Tuning a nanobody against a DUF192 domain-containing protein

The target is a DUF192 domain-containing protein, with this sequence: MFRRSVPDGYALVFPFDGADTQWLHMLFVPFAIDALWLVDGEVRKRKRLAPFVGLGRGRADTVVELPAGAADGVSVGDEVRLVE

The starting nanobody, numbered sequentially like the target and not by an antibody scheme, is: QVQLVESGGGLVQAGGSLRLSCAASGRISDNYIIGWFRQAPGKEREIVGAIKWSDGSTYYADSVRGRVTISRDYAQNTVYLQMNSLKPEDTAVYYCAAFLERNEDTGGPGHSKPYWGQGTQVTVSS

Predicted complex (target, then binder):
Amino acid sequence: MFRRSVPDGYALVFPFDGADTQWLHMLFVPFAIDALWLVDGEVRKRKRLAPFVGLGRGRADTVVELPAGAADGVSVGDEVRLVE
Amino acid sequence: QVQLVESGGGLVQAGGSLRLSCAASGRISDNYIIGWFRQAPGKEREIVGAIKWSDGSTYYADSVRGRVTISRDYAQNTVYLQMNSLKPEDTAVYYCAAFLERNEDTGGPGHSKPYWGQGTQVTVSS
């Protein structure tokens, strides 16, 4: 398991109360993002979401959204934490 | 929690038209987007188009652009998908879904669980 750190000002972080299936959509969003679904800090899913049409779902207690390309080095099973 | 019910599907000849309806069980809040999606056998569910509930703005996928129109009846909590010039490739189960609009100002939830309808079959014969 690899540890990764993501700068706080570079990411949108959405914590939830417990792990459950979390949906992301890009409806009316004109740019792509990299999305991470985390459970206990571990990446369970990584997906690039396309502009306008992107959809994704995964089990997560936290979802992280990054600029497209920012998660290129991130793999399922990596540990991710937010840094300031 | 709002429930969505699609109707208006059926069998139609190529070149024909159908109008699908998506009726909500209750009032749709202004911060929702209502999307139309379709899923053909053996394929992933894909967007057809979407409408912002608040102002009626629309988006259409390239595969259907120029052949479909999405509209809404704000008072009746209903969204419509008008499909024209239908092709056999349009054969699919069509779903509507309600998604919470992404909110830049608050960082608030564009990630809540969407409400999906059960779907309505559209079959286009050649």
């Amino acid at each position: 398991m690899f540890r990764r750190s993501v700068p706080d000002g570079y990411a949108l972080v959405f914590p939830f109360d417990g792990a459950d299936t979390q949906w992301l959509h890009m409806l009316f969003v004109p740019f792509a993002i990299d999305a991470l679904w985390l459970v206990d800090g571990e990446v369970r899913k990584r997906k690039r979401l396309a502009p306008f049409v992107g959809l994704g779902r995964g089990r997560a207690d936290t979802v992280v959204e990054l600029p497209a390309g920012a998660a290129d080095g991130v793999s399922v099973g990596d540990e991710v934490r937010l840094v300031e | 929690q709002v429930q969505l019910v699609e109707s208006g599907g059926g069998l139609v000849q190529a070149g024909g038209s159908l109008r699908l309806s998506c009726a909500a069980s209750g009032r749709i809040s202004d911060n929702y987007i209502i999307g139309w999606f379709r899923q053909a056998p053996g394929k992933e569910r894909e967007i057809v188009g979407a409408i912002k509930w608040s102002d009626g703005s629309t988006y259409y996928a390239d595969s259907v652009r120029g052949r479909v129109t999405i509209s809404r009846d704000y008072a009746q909590n209903t969204v419509y998908l008008q499909m024209n010039s239908l092709k056999p490739e349009d054969t699919a189960v069509y779903y509507c879904a309600a998604f919470l609009e992404r909110n830049e100002d608050t960082g608030g939830p564009g990630h809540s669980k969407p409400y999906w309808g059960q779907g309505t079959q559209v079959t286009v014969s050649s």

All the structures and changes in binding described here come from computation, and none has been measured.

The first candidate makes the substitution K113P in the binder's CDR3 loop, and it ranks about the same as the starting design. The lysine only grazes the target's D20, and the proline has no consistent contact at all. A lysine near an aspartate can suggest a salt bridge, but this pairing seems too loose to be missed. The starting design remains the template, the best design so far and the one on which each new substitution is made.

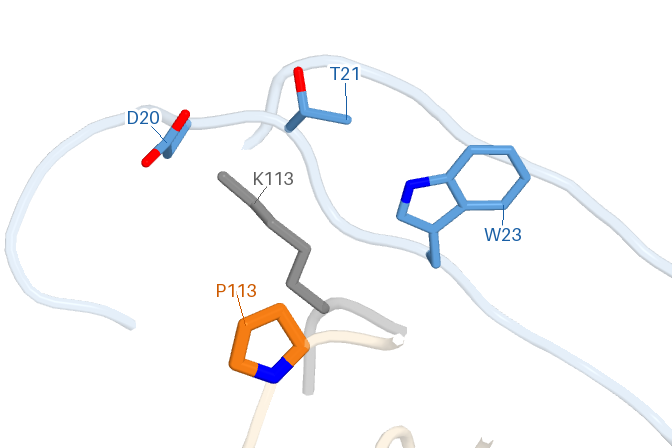
K113P is shown near target residues D20, T21 and W23, with the old side chain in gray, the new one in orange and the target's residues in blue. Only one of the repeated predictions is pictured each time, with dashes for its possible hydrogen bonds; some don't hold up in repeat predictions, and the text doesn't count them.

Y59E, in CDR2, is computed to be neutral. The tyrosine lies against three hydrophobic loop residues of the target, F28, F52 and V53. Glutamate keeps both phenylalanines, gives up V53 and adds a hydrogen bond to the backbone of F28. The pose also moves: the binder's P109 reaches the target's M26 and I33, and its I47 meets the target's F52, while its F37 leaves the target's L55 and its R102 leaves the target's H25. These exchanges may roughly cancel, and the template keeps its tyrosine.

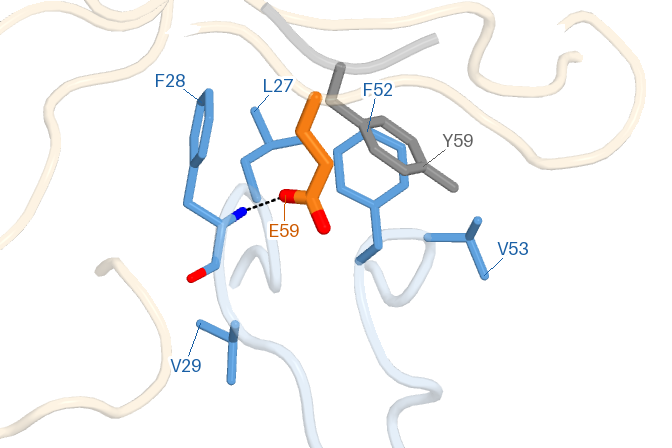
Y59E is shown with target residues L27, F28, V29, F52 and V53.

F99L, in CDR3, also ranks level with the template. Phenylalanine spans the target's H25, L27 and L55, whereas the smaller leucine reaches only H25. The binder settles differently, with its R102 coming away from H25 and its P109 meeting the target's M26, I33 and E65. The new contacts could be making up for the lost hydrophobic surface, so this tie is weak evidence that the ring is dispensable. F99 stays.

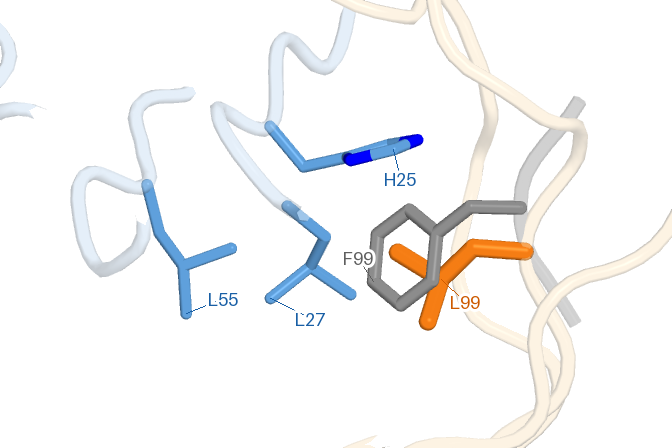
F99L is shown with target residues H25, L27 and L55.

Further along CDR3, G107Y brings no predicted gain or loss. Glycine just brushes the target's F14, and tyrosine instead rests against L12, on a target strand. Covering a leucine with an aromatic ring is reasonable chemistry, but the added contact does not show up in the ranking, and the substitution is set aside.

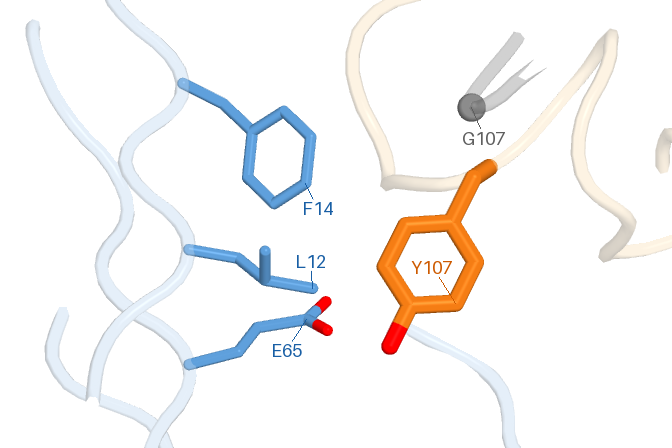
G107Y is shown with target residues L12, F14 and E65, with the old binder laid onto the new pose.

The CDR2 substitution T58W is predicted to be harmless, without being helpful. Threonine has only a glancing contact with the target's F28, and the much larger tryptophan gets no more than that, so the position probably sits at the rim of the interface. Elsewhere, a backbone hydrogen bond appears between the binder's G110 and the target's H25, with no accompanying rise in rank. The template is unchanged.

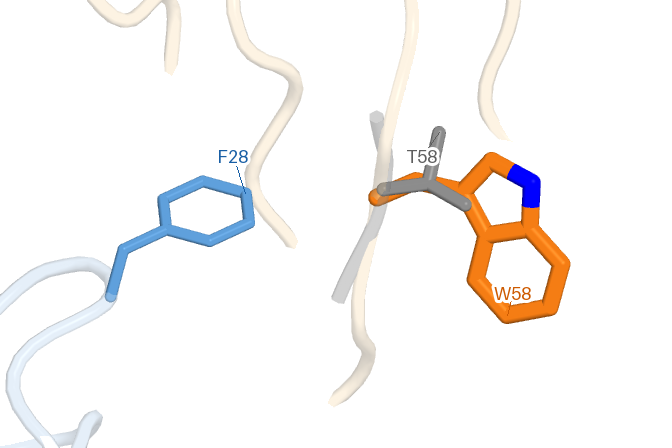
T58W is shown with target residue F28.

Back in CDR3, L100F ranks about even with the template. Leucine and phenylalanine both hydrogen bond to the target's H25 through their own backbone, which requires no particular side chain. The pose does shift. The binder's R102 trades H25 and a salt bridge with the target's E65 for a hydrogen bond to the backbone of the target's F28, while the binder's T106 and P109 pick up the target's L12 and M26, respectively. The rearrangement offers no net advantage and is not kept.

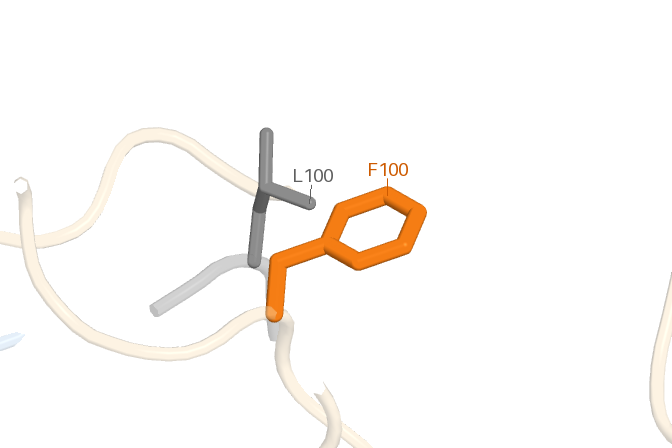
L100F is shown in close-up, with no target residue near enough to be drawn.

L100V tries a smaller, branched side chain at the same place and is computed to be neutral too. The backbone hydrogen bond to the target's H25 survives, and the rest of the interface holds still. Position 100 appears to contribute through its main chain, so the template continues with leucine.

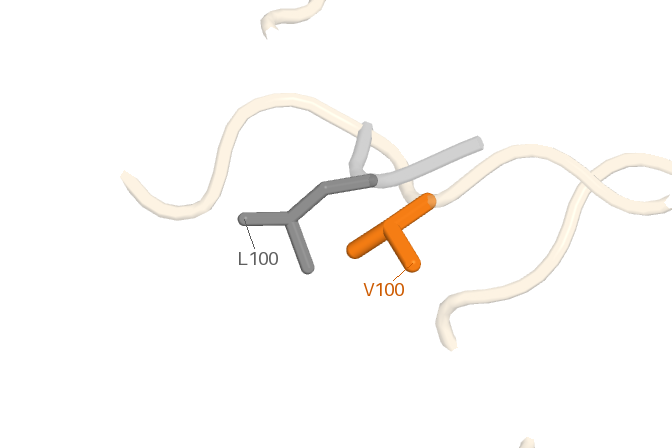
L100V is shown in close-up, with no target residue within drawing range.

With S112I, also in CDR3, the predicted binding is essentially unchanged. Neither serine nor isoleucine makes a lasting contact with the target. A hydrophobic side chain generally helps when it has a surface to bury itself against, and this one finds none. Serine stays.

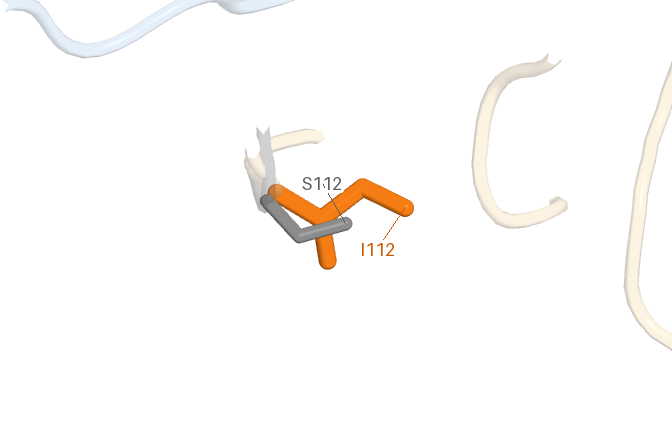
S112I is shown in close-up, with no target residue close enough to appear.

R102M, in CDR3, ranks neither better nor worse. The arginine looks important: it touches the target's H25 and V29, hydrogen bonds to the H25 backbone and forms the salt bridge with E65. Methionine retains only V29. In the altered pose, the binder's T106 meets the target's L12 and its P109 meets the target's M26 and I33, while its W116 loses the target's W23. Either the arginine's polar contacts are worth less than they appear, or the new packing replaces them. The template keeps R102.

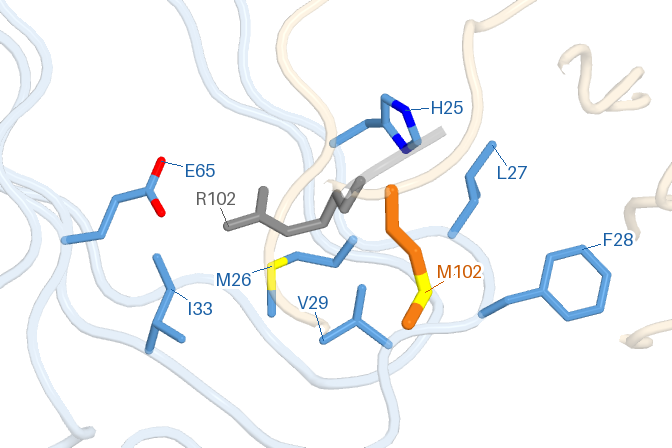
R102M is shown with target residues H25, M26, L27, F28, V29, I33 and E65.

S112D makes no predicted difference. Aspartate, like serine, stays out of steady contact with the target. On this template, position 112 accepts a charge as readily as a hydrophobic group, as one would expect of a residue outside the interface. The substitution is dropped.

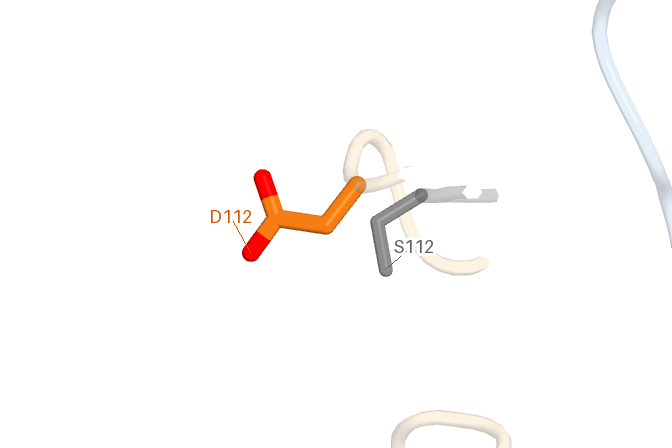
S112D is shown in close-up, with no target residue near enough to be drawn.

The CDR3 substitution P109A ranks better than the template. The proline has no stable contact in the template, but alanine nestles against the target's L24 and hydrogen bonds to its E65 through the backbone. Proline lacks a backbone NH and cannot donate such a bond, and its ring also restricts the shape of the loop.

The neighboring binder residues engage as well. G110 forms a backbone-to-backbone hydrogen bond with the target's H25, S112 forms another with the target's W23, and K113 settles against that tryptophan. Meanwhile the binder's R102 lets go of H25 and E65. A likely reading is that removing the proline lets this part of CDR3 lie along the target's W23 to H25 strand, much as strands pair in a sheet, and that this outweighs the lost salt bridge. The P109A design becomes the template.

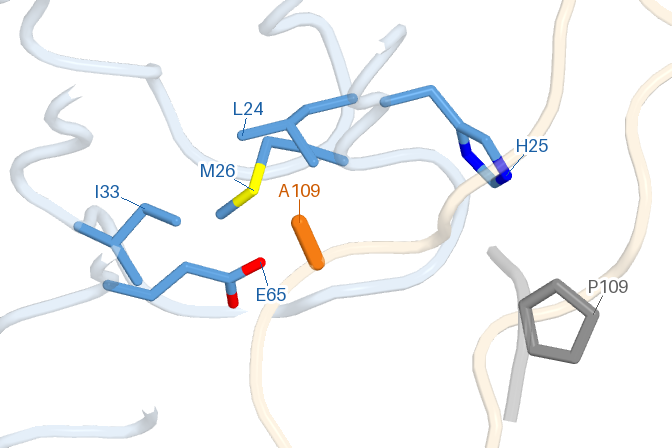
P109A is shown with target residues L24, H25, M26, I33 and E65, with the old binder laid onto the new pose.

On that template, S112G is computed to be favorable. Serine and glycine make the same backbone-to-backbone hydrogen bond with the target's W23, so the contacts do not explain the gain. With the loop now lying against the strand, glycine may relieve crowding or allow backbone angles that are awkward for serine. The template now carries both P109A and S112G.

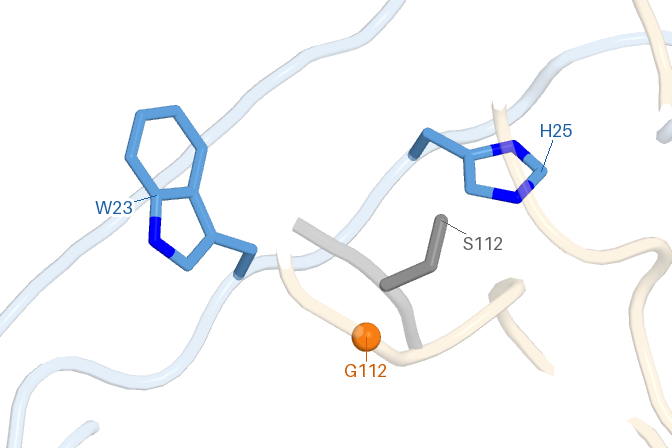
S112G is shown with target residues W23 and H25.

G112A puts a methyl group back at that position, and the result is a predicted loss. The backbone bond to the target's W23 is still there. Since both serine and alanine rank below glycine, the problem is probably having any side chain, and not the serine hydroxyl in particular. The earlier tolerance of isoleucine and aspartate fits this view, because position 112 was then off the target. Glycine stays.

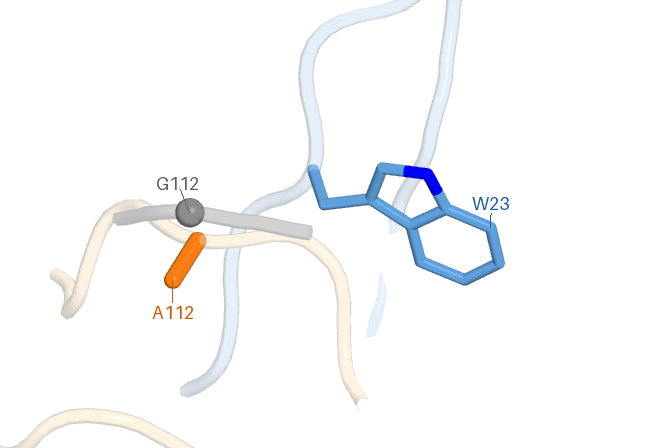
G112A is shown with target residue W23.

L100K is predicted to be harmless but brings no gain. Lysine keeps the backbone hydrogen bond to the target's H25 and adds nothing with its charge. Aliphatic, aromatic and charged side chains have now all ranked alike here, which suggests that they play little part in the interface. The template retains L100.

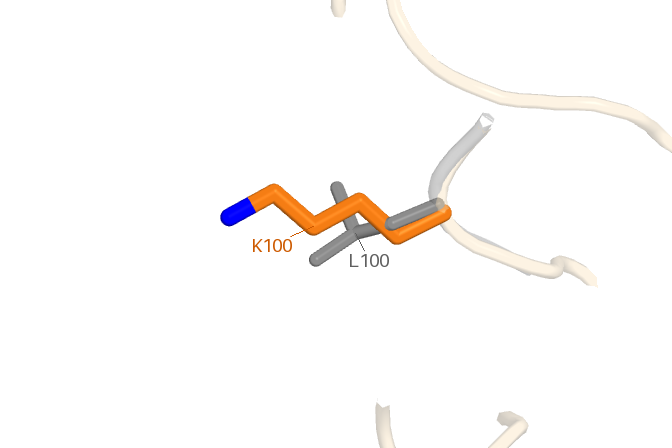
L100K is shown in close-up, with no target residue close enough to appear.

G110S, in CDR3, ranks far worse than the template. Serine preserves glycine's backbone-to-backbone hydrogen bond with the target's H25 and even adds a packing contact with that residue. On contacts alone it would look like an improvement. Perhaps there is too little room for a side chain where the two backbones meet, or the loop needs a conformation that only glycine adopts easily. The substitution is rejected.

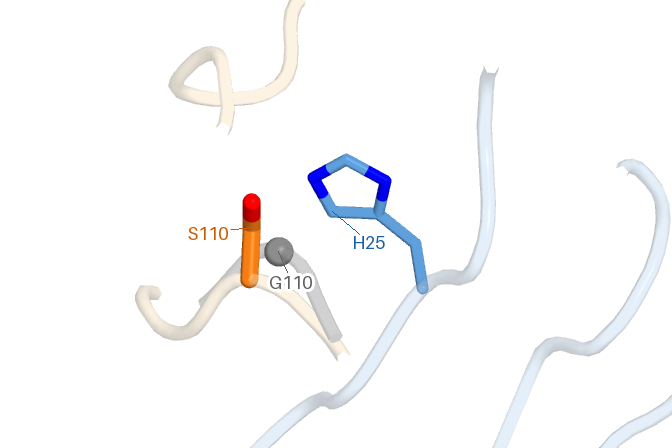
G110S is shown with target residue H25.

K113P, tried this time on the template with A109 and G112, is again computed to be neutral. Here the lysine lies against the target's W23, and proline does the same. Either the lysine's hydrocarbon stem or the proline ring can offer a nonpolar surface to tryptophan, so the positive charge seems unnecessary. K113 remains.

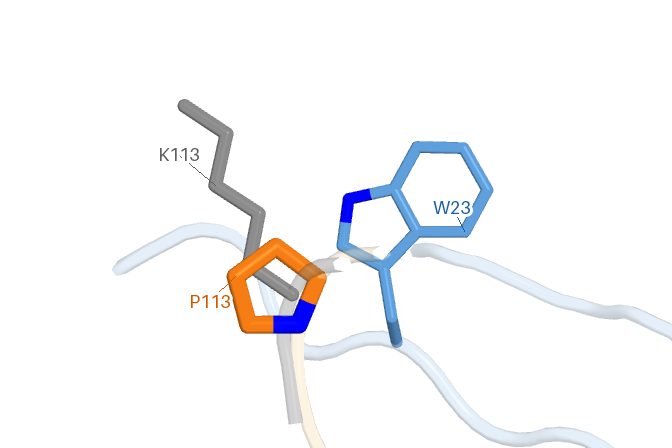
K113P is shown with target residue W23.

G110E is computed to be strongly unfavorable. Glycine's backbone bond to the target's H25 is lost, and glutamate finds no stable contact in its place. The pose shifts, with the binder's A109 and H111 both leaving the target's L24, and H111 losing its hydrogen bond to the target's E65. The binder's R102 returns to H25 and its I47 regains the target's L27, but these do not compensate. Because small, neutral serine also fares badly, a need for glycine is a simpler explanation than charge alone. The template keeps G110.

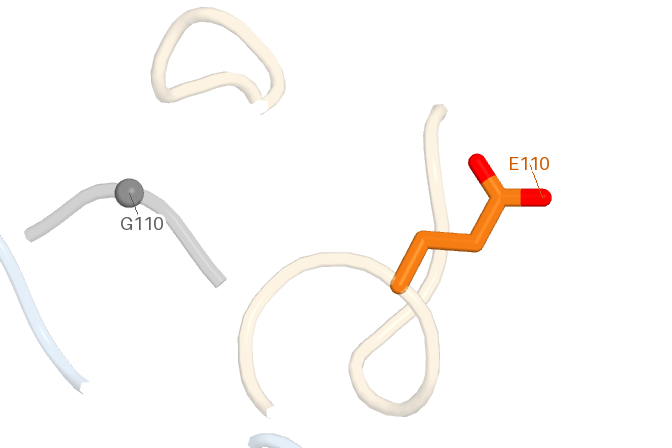
G110E is shown with the old binder laid onto the new pose and no target residue near enough to be drawn.

The best design overall carries just P109A and S112G. It ranks far better than the starting nanobody, and its interface is predicted with confidence. Its sequence is: QVQLVESGGGLVQAGGSLRLSCAASGRISDNYIIGWFRQAPGKEREIVGAIKWSDGSTYYADSVRGRVTISRDYAQNTVYLQMNSLKPEDTAVYYCAAFLERNEDTGGAGHGKPYWGQGTQVTVSS

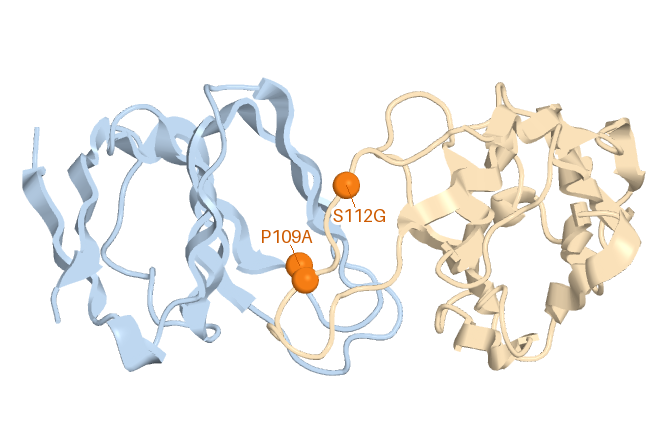
The whole final complex is shown with the target in pale blue, the binder in pale orange and the side chains that differ from the start as orange spheres.

The predictions favor a binder that covers two neighboring features of this target. One is the hydrophobic patch formed by the target's L27, F28, F52, V53 and L55. It is met by the binder's I33 in CDR1, I47 in the framework, A50, K52 and Y59 in CDR2, and F99 in CDR3, mostly nonpolar or aromatic side chains. Only positions 59 and 99 of this group were varied, and both substitutions moved the pose without a predicted gain.

The other feature is the target's W23 to H25 strand, together with nearby E65, and this is where the predicted gains arise. The favored CDR3 has alanine at 109, offering a small side chain to the target's L24 and a backbone hydrogen bond to E65, and glycines at 110 and 112, bonding to the backbones of the target's H25 and W23. Between them, the binder's H111 touches the target's F14 and L24 and hydrogen bonds to E65, while its K113 and P114 supply nonpolar surface to W23. Binder position 100 accepts varied side chains, and the R102 salt bridge appears dispensable. Extra bulk at 58 or 107 brings no predicted benefit. The choices to avoid are proline at 109, a side chain at 112 once the loop lies along the strand and, above all, a side chain at 110, even one that seems to add a contact.